Engineer: The target is an E2 ubiquitin-conjugating enzyme from Fungi incertae sedis, with this sequence: MLSAEYISPAAIKRLSKEIQTIQTTPLEGIKLIVNDDNICDVQAWIYGPEGTPYEKGHFRVKLIMSPDFPNTPPKCYFQTKIFHPNVSSTGEVCVNTLKKDWNPDHGIAHILLTVKCLLIYPNPESALNEEAGKLLLERYDDYAKHAKLMTSIHAKKGDEPAAPVSTETVKKVEKKTDKKKKTLKRL

The starting design is a 65-residue minibinder: MPSSSSRRKRPSRERLKALIRRWRKAQSPLIEFLLENANNPEATALARERRQELQRAFREALKRQ

The two are predicted to dock like this:
Amino acid sequence: MLSAEYISPAAIKRLSKEIQTIQTTPLEGIKLIVNDDNICDVQAWIYGPEGTPYEKGHFRVKLIMSPDFPNTPPKCYFQTKIFHPNVSSTGEVCVNTLKKDWNPDHGIAHILLTVKCLLIYPNPESALNEEAGKLLLERYDDYAKHAKLMTSIHAKKGDEPAAPVSTETVKKVEKKTDKKKKTLKRL
Amino acid sequence: MPSSSSRRKRPSRERLKALIRRWRKAQSPLIEFLLENANNPEATALARERRQELQRAFREALKRQ
Repeated sequence: MLSAEYISPAAIKRLSKEIQTIQTTPLEGIKLIVNDDNICDVQAWIYGPEGTPYEKGHFRVKLIMSPDFPNTPPKCYFQTKIFHPNVSSTGEVCVNTLKKDWNPDHGIAHILLTVKCLLIYPNPESALNEEAGKLLLERYDDYAKHAKLMTSIHAKKGDEPAAPVSTETVKKVEKKTDKKKKTLKRL
Repeated sequence: MPSSSSRRKRPSRERLKALIRRWRKAQSPLIEFLLENANNPEATALARERRQELQRAFREALKRQ
């Protein structure tokens, strides 16, 4: 979430402009998650494209900004579990083969659209999930059934994490507040 | 797998690598099309149809071995 160690003021300004552009001219099936307190915290919902095994799924992705953005592309991670050839068991997305032609003029819209393209058009070469890659090539119906099942379990609209960071922070603050009251008593 | 399977059941590793590279090469224009038409649902539907066609062609090429 706060993995960008430093990006230049110019890069921050460009990122802010990219975010605003996406908010005013939305990408189909993609919704940015904006963090007003940390512009470098770039997340999005990607909705499973119609006619794919991921349809009706709501997938949360997180971009880890490189210190040299936009000269180097951000890394992308699925936060929502997914059965997909190009997504590892930890959610890492292999976009390197699709980003060989990265251009600094691209941006976060390009990354998000590339991930959406992978949902439509998985890459079976050097799959990060070998089971998914093998099924995609040899037994598409079995691949699709497994991907649909995982989507229905993990990518439901109302299935957001039950314990957001602010909830855990509030619990700690509540404990400190209770401790403060109890400290006035006798801790 | 069955020990009596036909000769054409499994392509060699080199044949499979070649088929996968052909699939990857066909994928690039489709991705470019989607990127250029990102806000057009009709373009997304067309791209999905073309992916399905490419996948069918790939499976047919696998069977021809």

How does it sit on the target?

Analyst: It has no reliable placement. All structures and outcomes here are computed predictions, with no experimental measurements behind them.

Engineer: What happens when the binder takes R to L at position 24, L to V at 34 and L to I at 35?

Analyst: That variant ranks worse than the start, which remains the current lead. All three mutations lie in the first helix. Valine and isoleucine generally suit helices less well than leucine, but neither design docks convincingly, so contacts cannot explain the result.

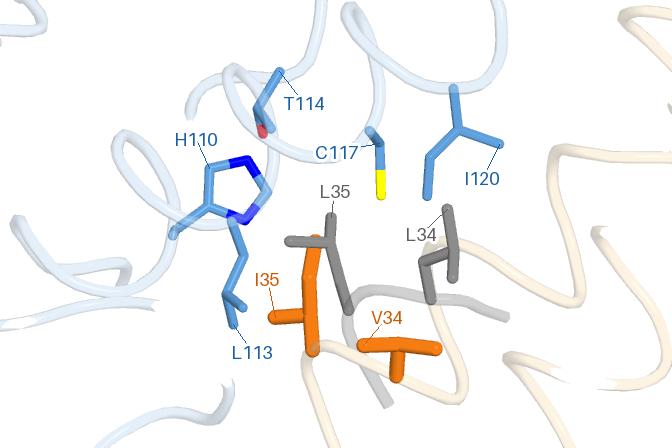
L to V at 34 and L to I at 35 near target H110, L113 and C117, with old side chains gray, new ones orange and target residues blue. In every panel, a dashed line is a polar contact in that particular model; the discussion ignores those that don't recur across predictions.

Engineer: And I to L at position 31 with N to D at 40?

Analyst: This scores above the start and becomes the current lead. The binder now has a defined pose, with L31 in its first helix resting against target T114 and C117. Its loop residue D40 only grazes target E28. Leucine's shape may fit that small, uncharged patch better, though the two mutations are not separated.

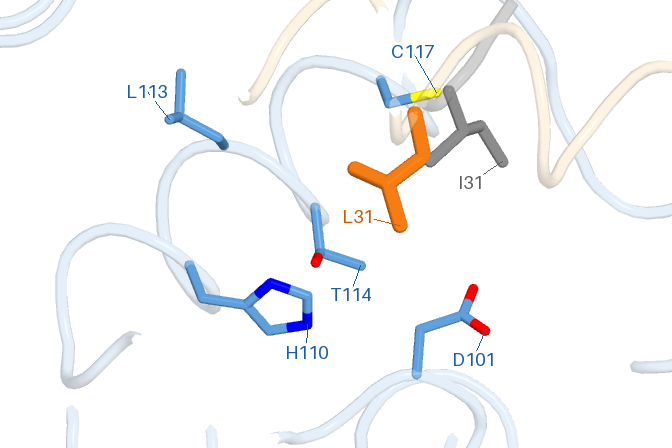
I to L at 31 near target T114 and C117, with the old binder overlaid on the new pose.

Engineer: What about W to Y at position 23?

Analyst: It ranks worse than the current lead. Binder W23, in the first helix, lies against target Y121, P124 and L136, and hydrogen-bonds to the target backbone at P122, while its own backbone bonds to Y121. With tyrosine the placement becomes uncertain, perhaps because the smaller ring cannot reproduce that fit.

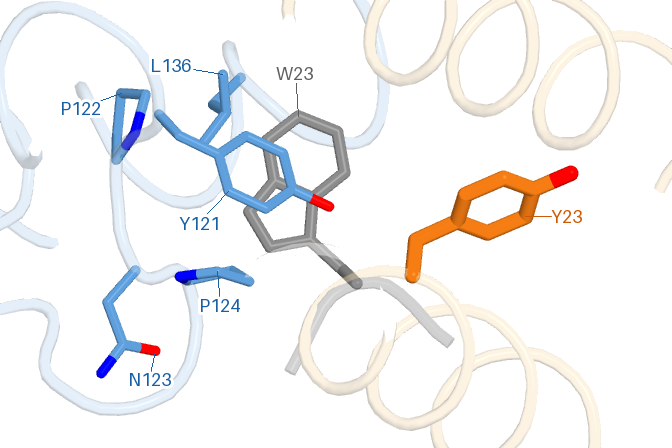
W to Y at 23, overlaid on the earlier pose near target Y121, P122, P124 and L136.

Engineer: Suppose W to Y at position 23 comes with E to D at 42 and R to L at 51.

Analyst: That ranks far better, and all three mutations pass into the current lead. In the second helix, binder R51 lies against target I120 and Y121 and hydrogen-bonds to Y140 and the backbones of G51 and I120. Its replacement, L51, simply meets target I120. Binder position 42 has no lasting contact either way, and Y23 only brushes target Y121.

The pose also shifts. Binder I20, N39 and T44 gain packing against target P124, T25 and E28 respectively, while binder R24, L30 and P41 lose theirs against target E125, Y121 and E28. Since Y23 alone ranks worse, a plausible reading is that leucine suits the nonpolar target I120 and permits a new seating, but its contribution is not isolated.

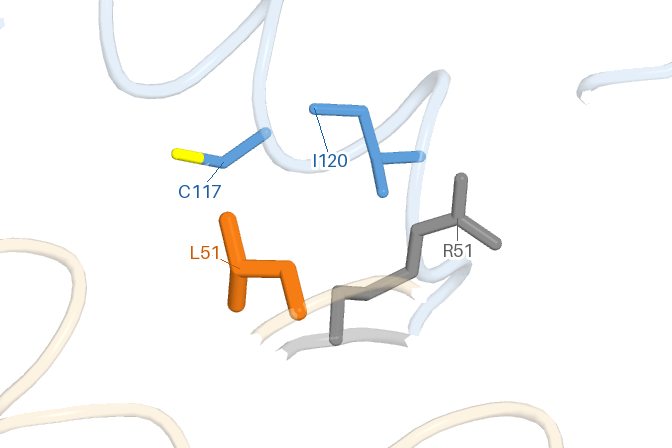
R to L at 51 near target C117 and I120, with the old binder overlaid on the new pose.

Engineer: How does R to M at position 59 fare?

Analyst: It scores below the current lead. Either side chain reaches from the second helix to target Y140, but elsewhere the variant loses a salt bridge between binder R24 and target E125. The local contacts offer no clear explanation.

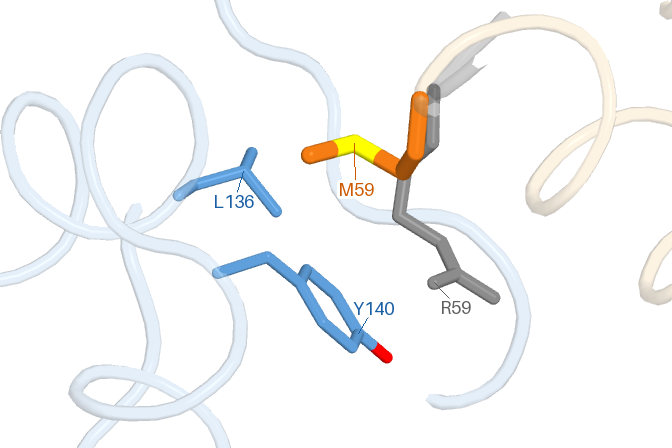
R to M at 59 beside target L136 and Y140.

Engineer: And L to R at position 35?

Analyst: The variant ranks far worse. Binder L35 nestles against target H110 and L113, whereas with arginine no dependable pose emerges. A long, charged side chain is probably a poor match for a surface formed by a leucine and a histidine ring.

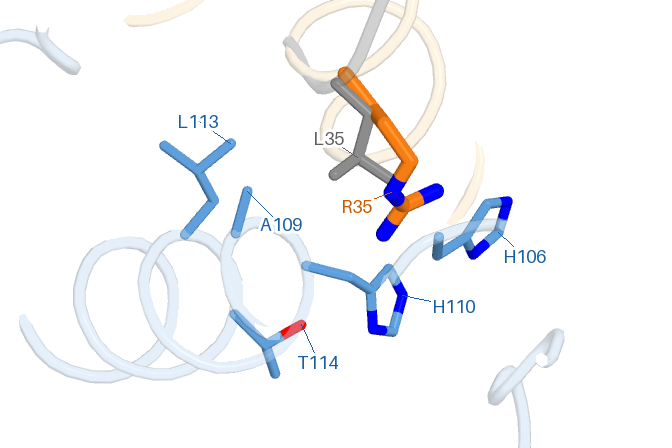
L to R at 35, overlaid on the earlier pose near target H110 and L113.

Engineer: What comes of T to D at position 44 with L to F at 54?

Analyst: Together they score far below the current lead. In the second helix, binder T44 touches target E28 and binder L54 touches target Y121, but the variant cannot be placed reliably. Aspartate might repel the glutamate, or phenylalanine might crowd the tyrosine.

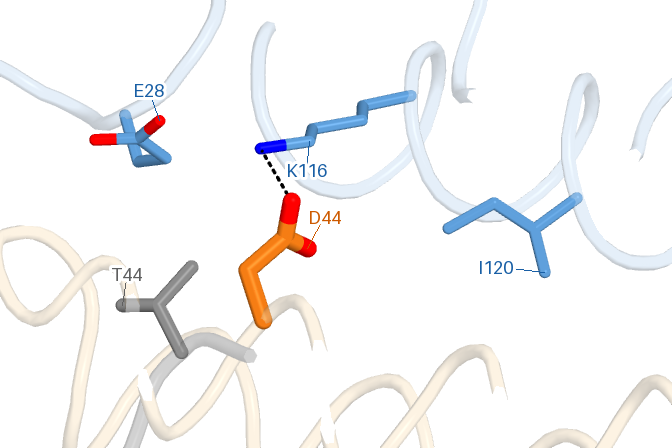
T to D at 44 beside target E28, K116 and I120.

Engineer: What does F to P at position 58 do?

Analyst: It ranks far worse. Binder F58 covers the nonpolar target residues P124 and L137, and with proline the docking is unresolved. Proline removes the aromatic ring and lacks the backbone NH that a helix needs, so it probably disturbs the second helix too.

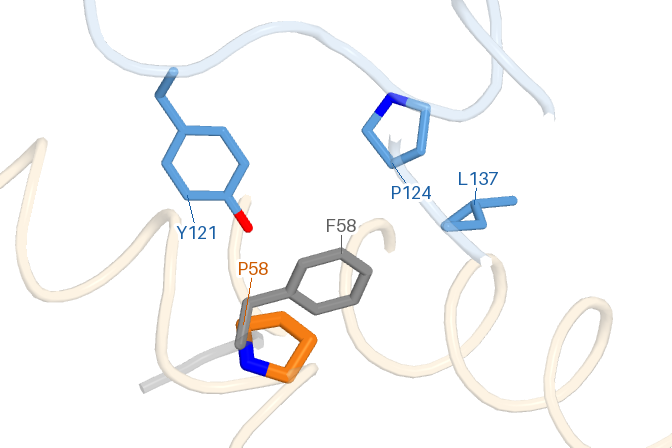
F to P at 58, overlaid on the earlier pose near target Y121, P124 and L137.

Engineer: Take Q to R at position 52 with Q to I at 55.

Analyst: That pair scores far below the current lead. In the second helix, binder Q52 hydrogen-bonds to the backbone of target E50, and binder Q55 lies against target Y121. The variant has no settled pose. Arginine may miss the hydrogen bond's geometry, or branched isoleucine may fit the ring less well than flexible glutamine.

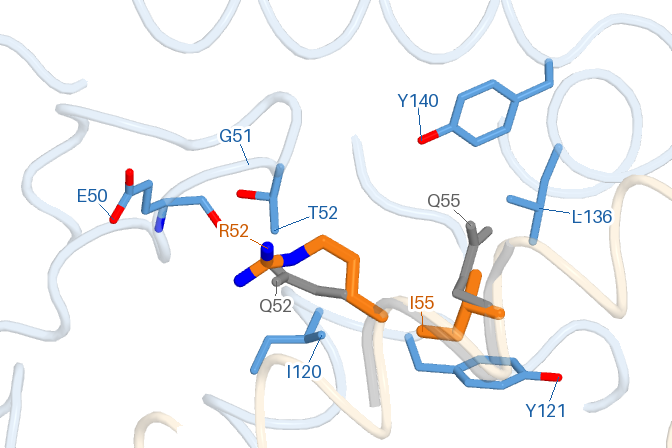
Q to R at 52 and Q to I at 55, overlaid on the earlier pose near target E50 and Y121.

Engineer: How about L to I at position 51?

Analyst: It ranks far worse. Binder L51 sits against target I120, while the isoleucine variant has no trustworthy placement. The two side chains match in size and are both nonpolar, but isoleucine branches closer to the backbone. That suggests shape matters here, beyond hydrophobicity.

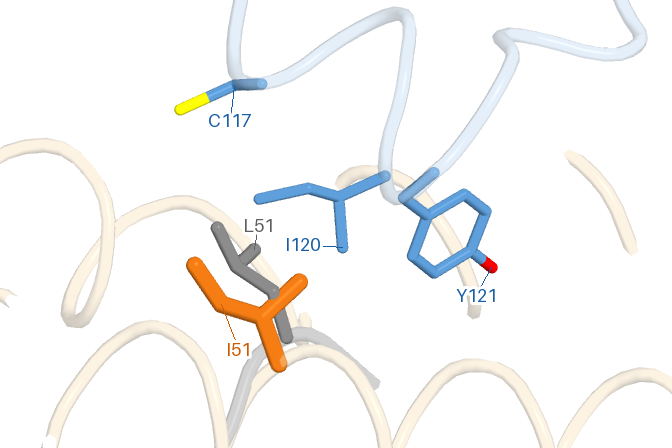
L to I at 51, overlaid on the earlier pose near target C117, I120 and Y121.

Engineer: And L to I at position 19 with Q to N at 55?

Analyst: This variant scores far below the current lead, and its pose is uncertain. Binder L19, in the first helix, has no persistent target contact, while Q55 meets target Y121. The shorter asparagine may fall short of that ring, although isoleucine could instead upset the binder's own fold.

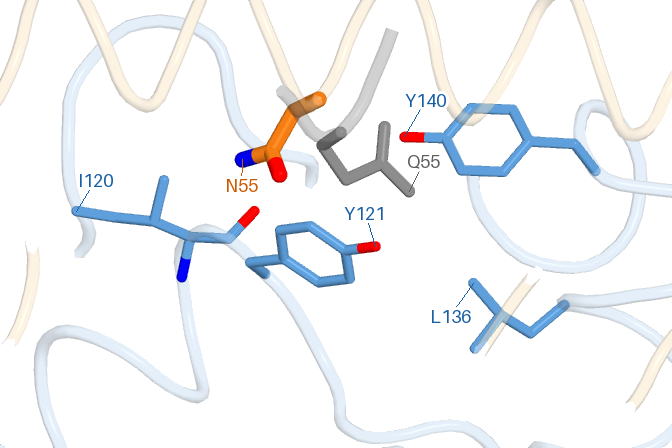
Q to N at 55, overlaid on the earlier pose near target I120, Y121 and Y140.

Engineer: What about Q to W at position 27, R to W at 48 and Q to L at 55?

Analyst: The combination ranks far worse. Binder Q27 and Q55 reach target Y121 from different helices, and binder R48 lies along target I120. After the mutations, no clear docking remains. The tryptophans may be too bulky for this close fit, but no single mutation can be blamed.

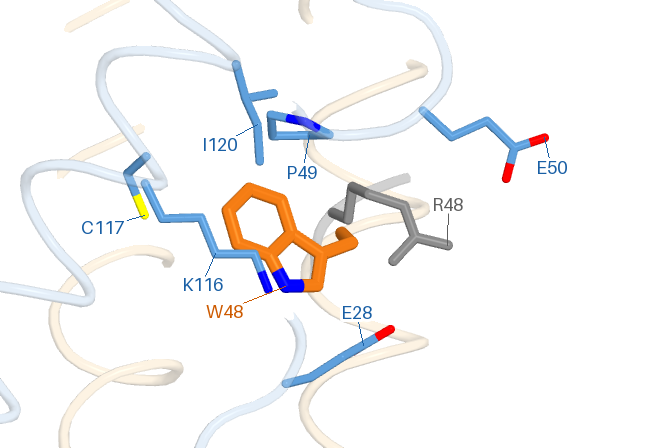
R to W at 48, overlaid on the earlier pose near target E28, K116 and I120.

Engineer: How do N to V at position 39 and L to E at 51 compare?

Analyst: They score far below the current lead. Binder N39 touches target T25 from the loop, and binder L51 meets target I120, whereas the variant lacks a credible pose. Placing a charge against that isoleucine is a likely cost, though the loop mutation may contribute.

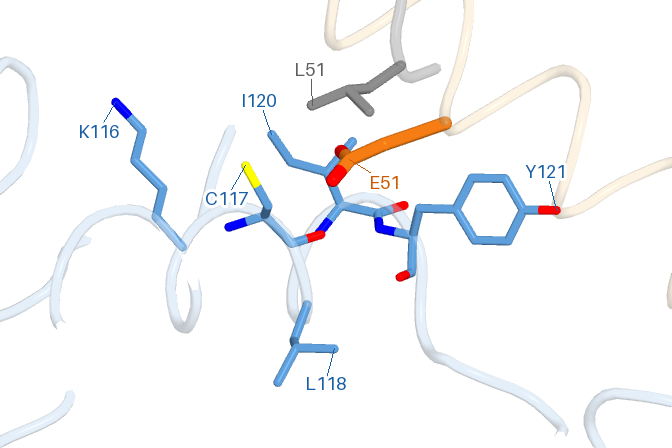
L to E at 51, overlaid on the earlier pose near target C117, I120 and Y121.

Engineer: And R to H at position 48 with F to M at 58?

Analyst: That ranks far worse, although it keeps a defined pose. Binder H48 retains the contact with target I120 and adds target K116. Binder M58 meets target Y121 in place of phenylalanine's partners, P124 and L137, and binder L62 also loses target L137. Uncovering that nonpolar patch may be the cost, but the mutations' effects cannot be separated.

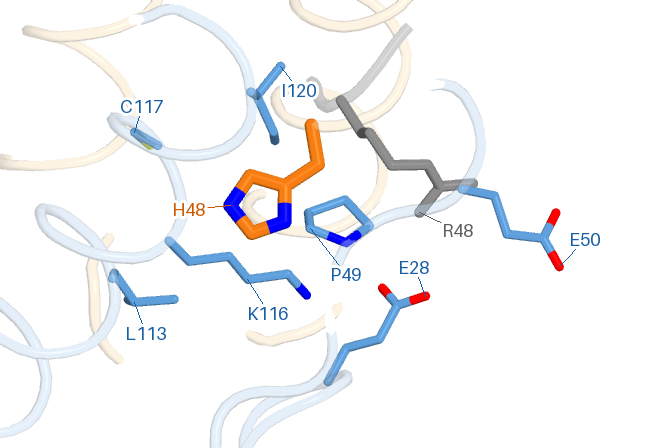
R to H at 48 beside target E28, K116 and I120.

Engineer: What happens with A to G at position 38?

Analyst: It scores far above the current lead and takes its place. Binder A38, in the loop between the helices, touches target L113, while glycine makes no stable contact. Elsewhere, binder L35 gains target H106, and binder R24 exchanges its salt bridge with target E125 for a hydrogen bond to the backbone of target Y121. Glycine's small size and backbone freedom may let the first helix settle more favorably.

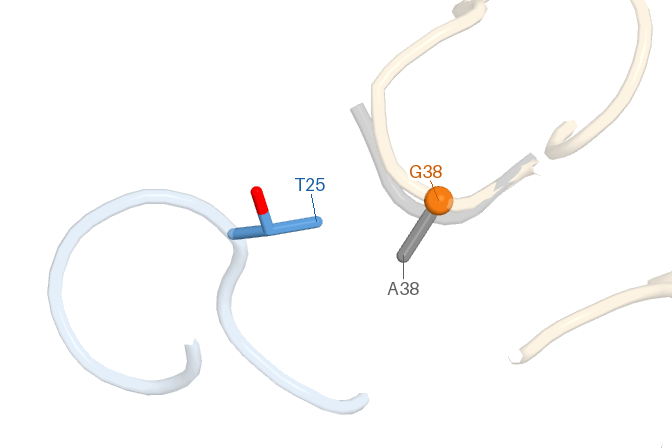
A to G at 38 with target T25, the old binder overlaid on the new pose.

Engineer: What about R to L at position 13?

Analyst: The variant ranks far worse and cannot be docked with confidence. Binder R13, early in the first helix, has no sustained contact with the target, so the contacts leave this result unexplained.

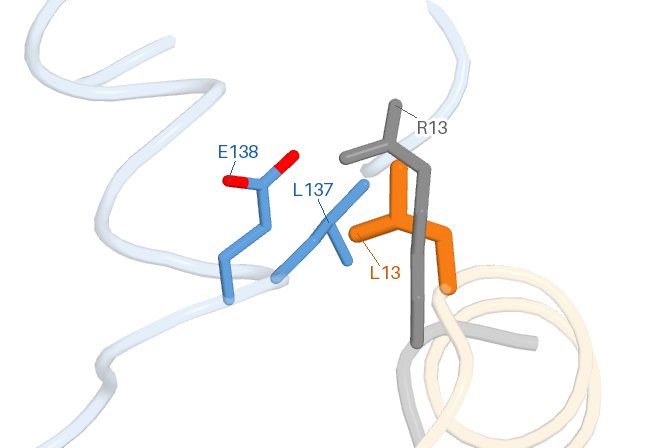
R to L at 13, overlaid on the earlier pose near target L137 and E138.

Engineer: Consider R to P at position 10, Q to R at 27 and L to F at 54.

Analyst: These score far below the current lead, with no reliable pose. Binder R10 is a loop residue without a steady partner, Q27 rests on target Y121, and binder L54 skims that same ring. Larger side chains could crowd the tyrosine, though an effect of proline cannot be excluded.

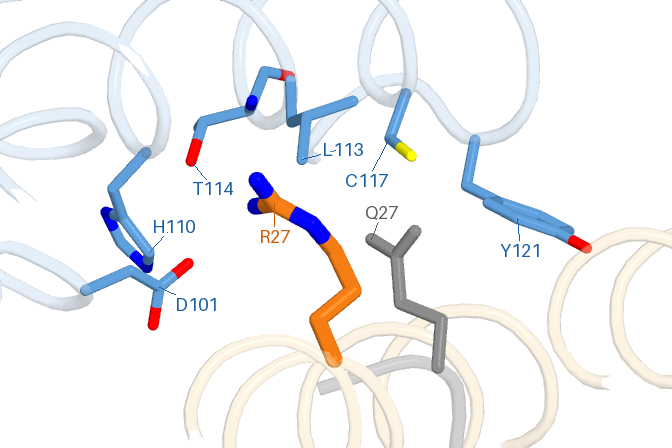
Q to R at 27, overlaid on the earlier pose near target C117 and Y121.

Engineer: And E to I at position 36?

Analyst: It ranks far worse, and the placement becomes doubtful. Binder E36, near the end of the first helix, holds no consistent target contact, so the contacts give no reason. Losing a charged, helix-friendly residue might affect the binder itself.

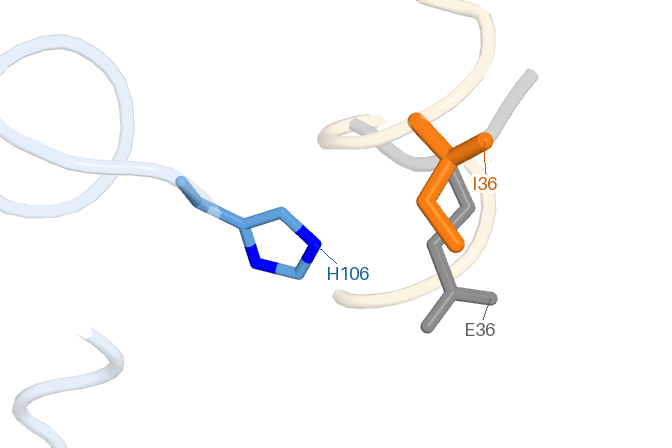
E to I at 36, overlaid on the earlier pose near target H106.

Engineer: Which design is best overall?

Analyst: The variant that adds G38, which ranks far better than the start and has a confidently predicted interface. It also carries Y23, L31, D40, D42 and L51, and its sequence is: MPSSSSRRKRPSRERLKALIRRYRKAQSPLLEFLLENGNDPDATALARERLQELQRAFREALKRQ

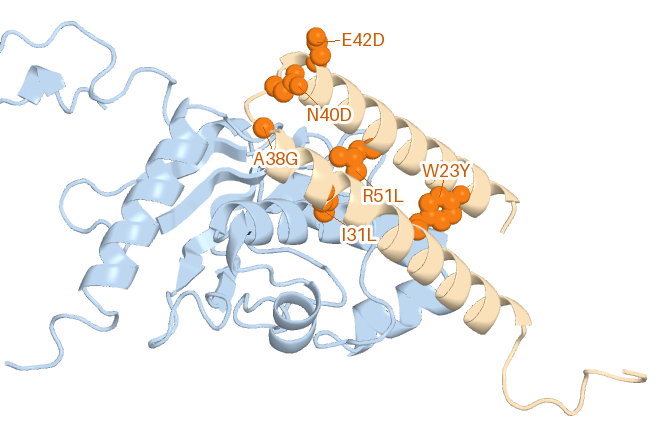
The whole final complex, with the target pale blue, the binder pale orange and side chains that differ from the start as orange spheres.

Engineer: What does this target want from a binder?

Analyst: The predictions favor a helix that lays nonpolar side chains along the target. Binder L16 meets target L137, I20 meets target P124, L31 meets target C117, and L35 sits among target H106, A109, H110 and L113. Long polar side chains engage the target's loop: binder R21 forms a salt bridge with target E125, and binder Q27 rests on target Y121. Binder R24 hydrogen-bonds to that tyrosine's backbone while lying against target Y121 and N123.

They also favor glycine at binder position 38, leucine at 51 and retaining phenylalanine at 58, though none is among the main final contacts. They disfavor arginine at 35, isoleucine at 51, proline at 58 and methionine at 59, and, less certainly, added bulk at 27, 48 or 54. Binder R13 and E36 are also best retained, since nonpolar replacements rank far worse even though neither residue steadily touches the target.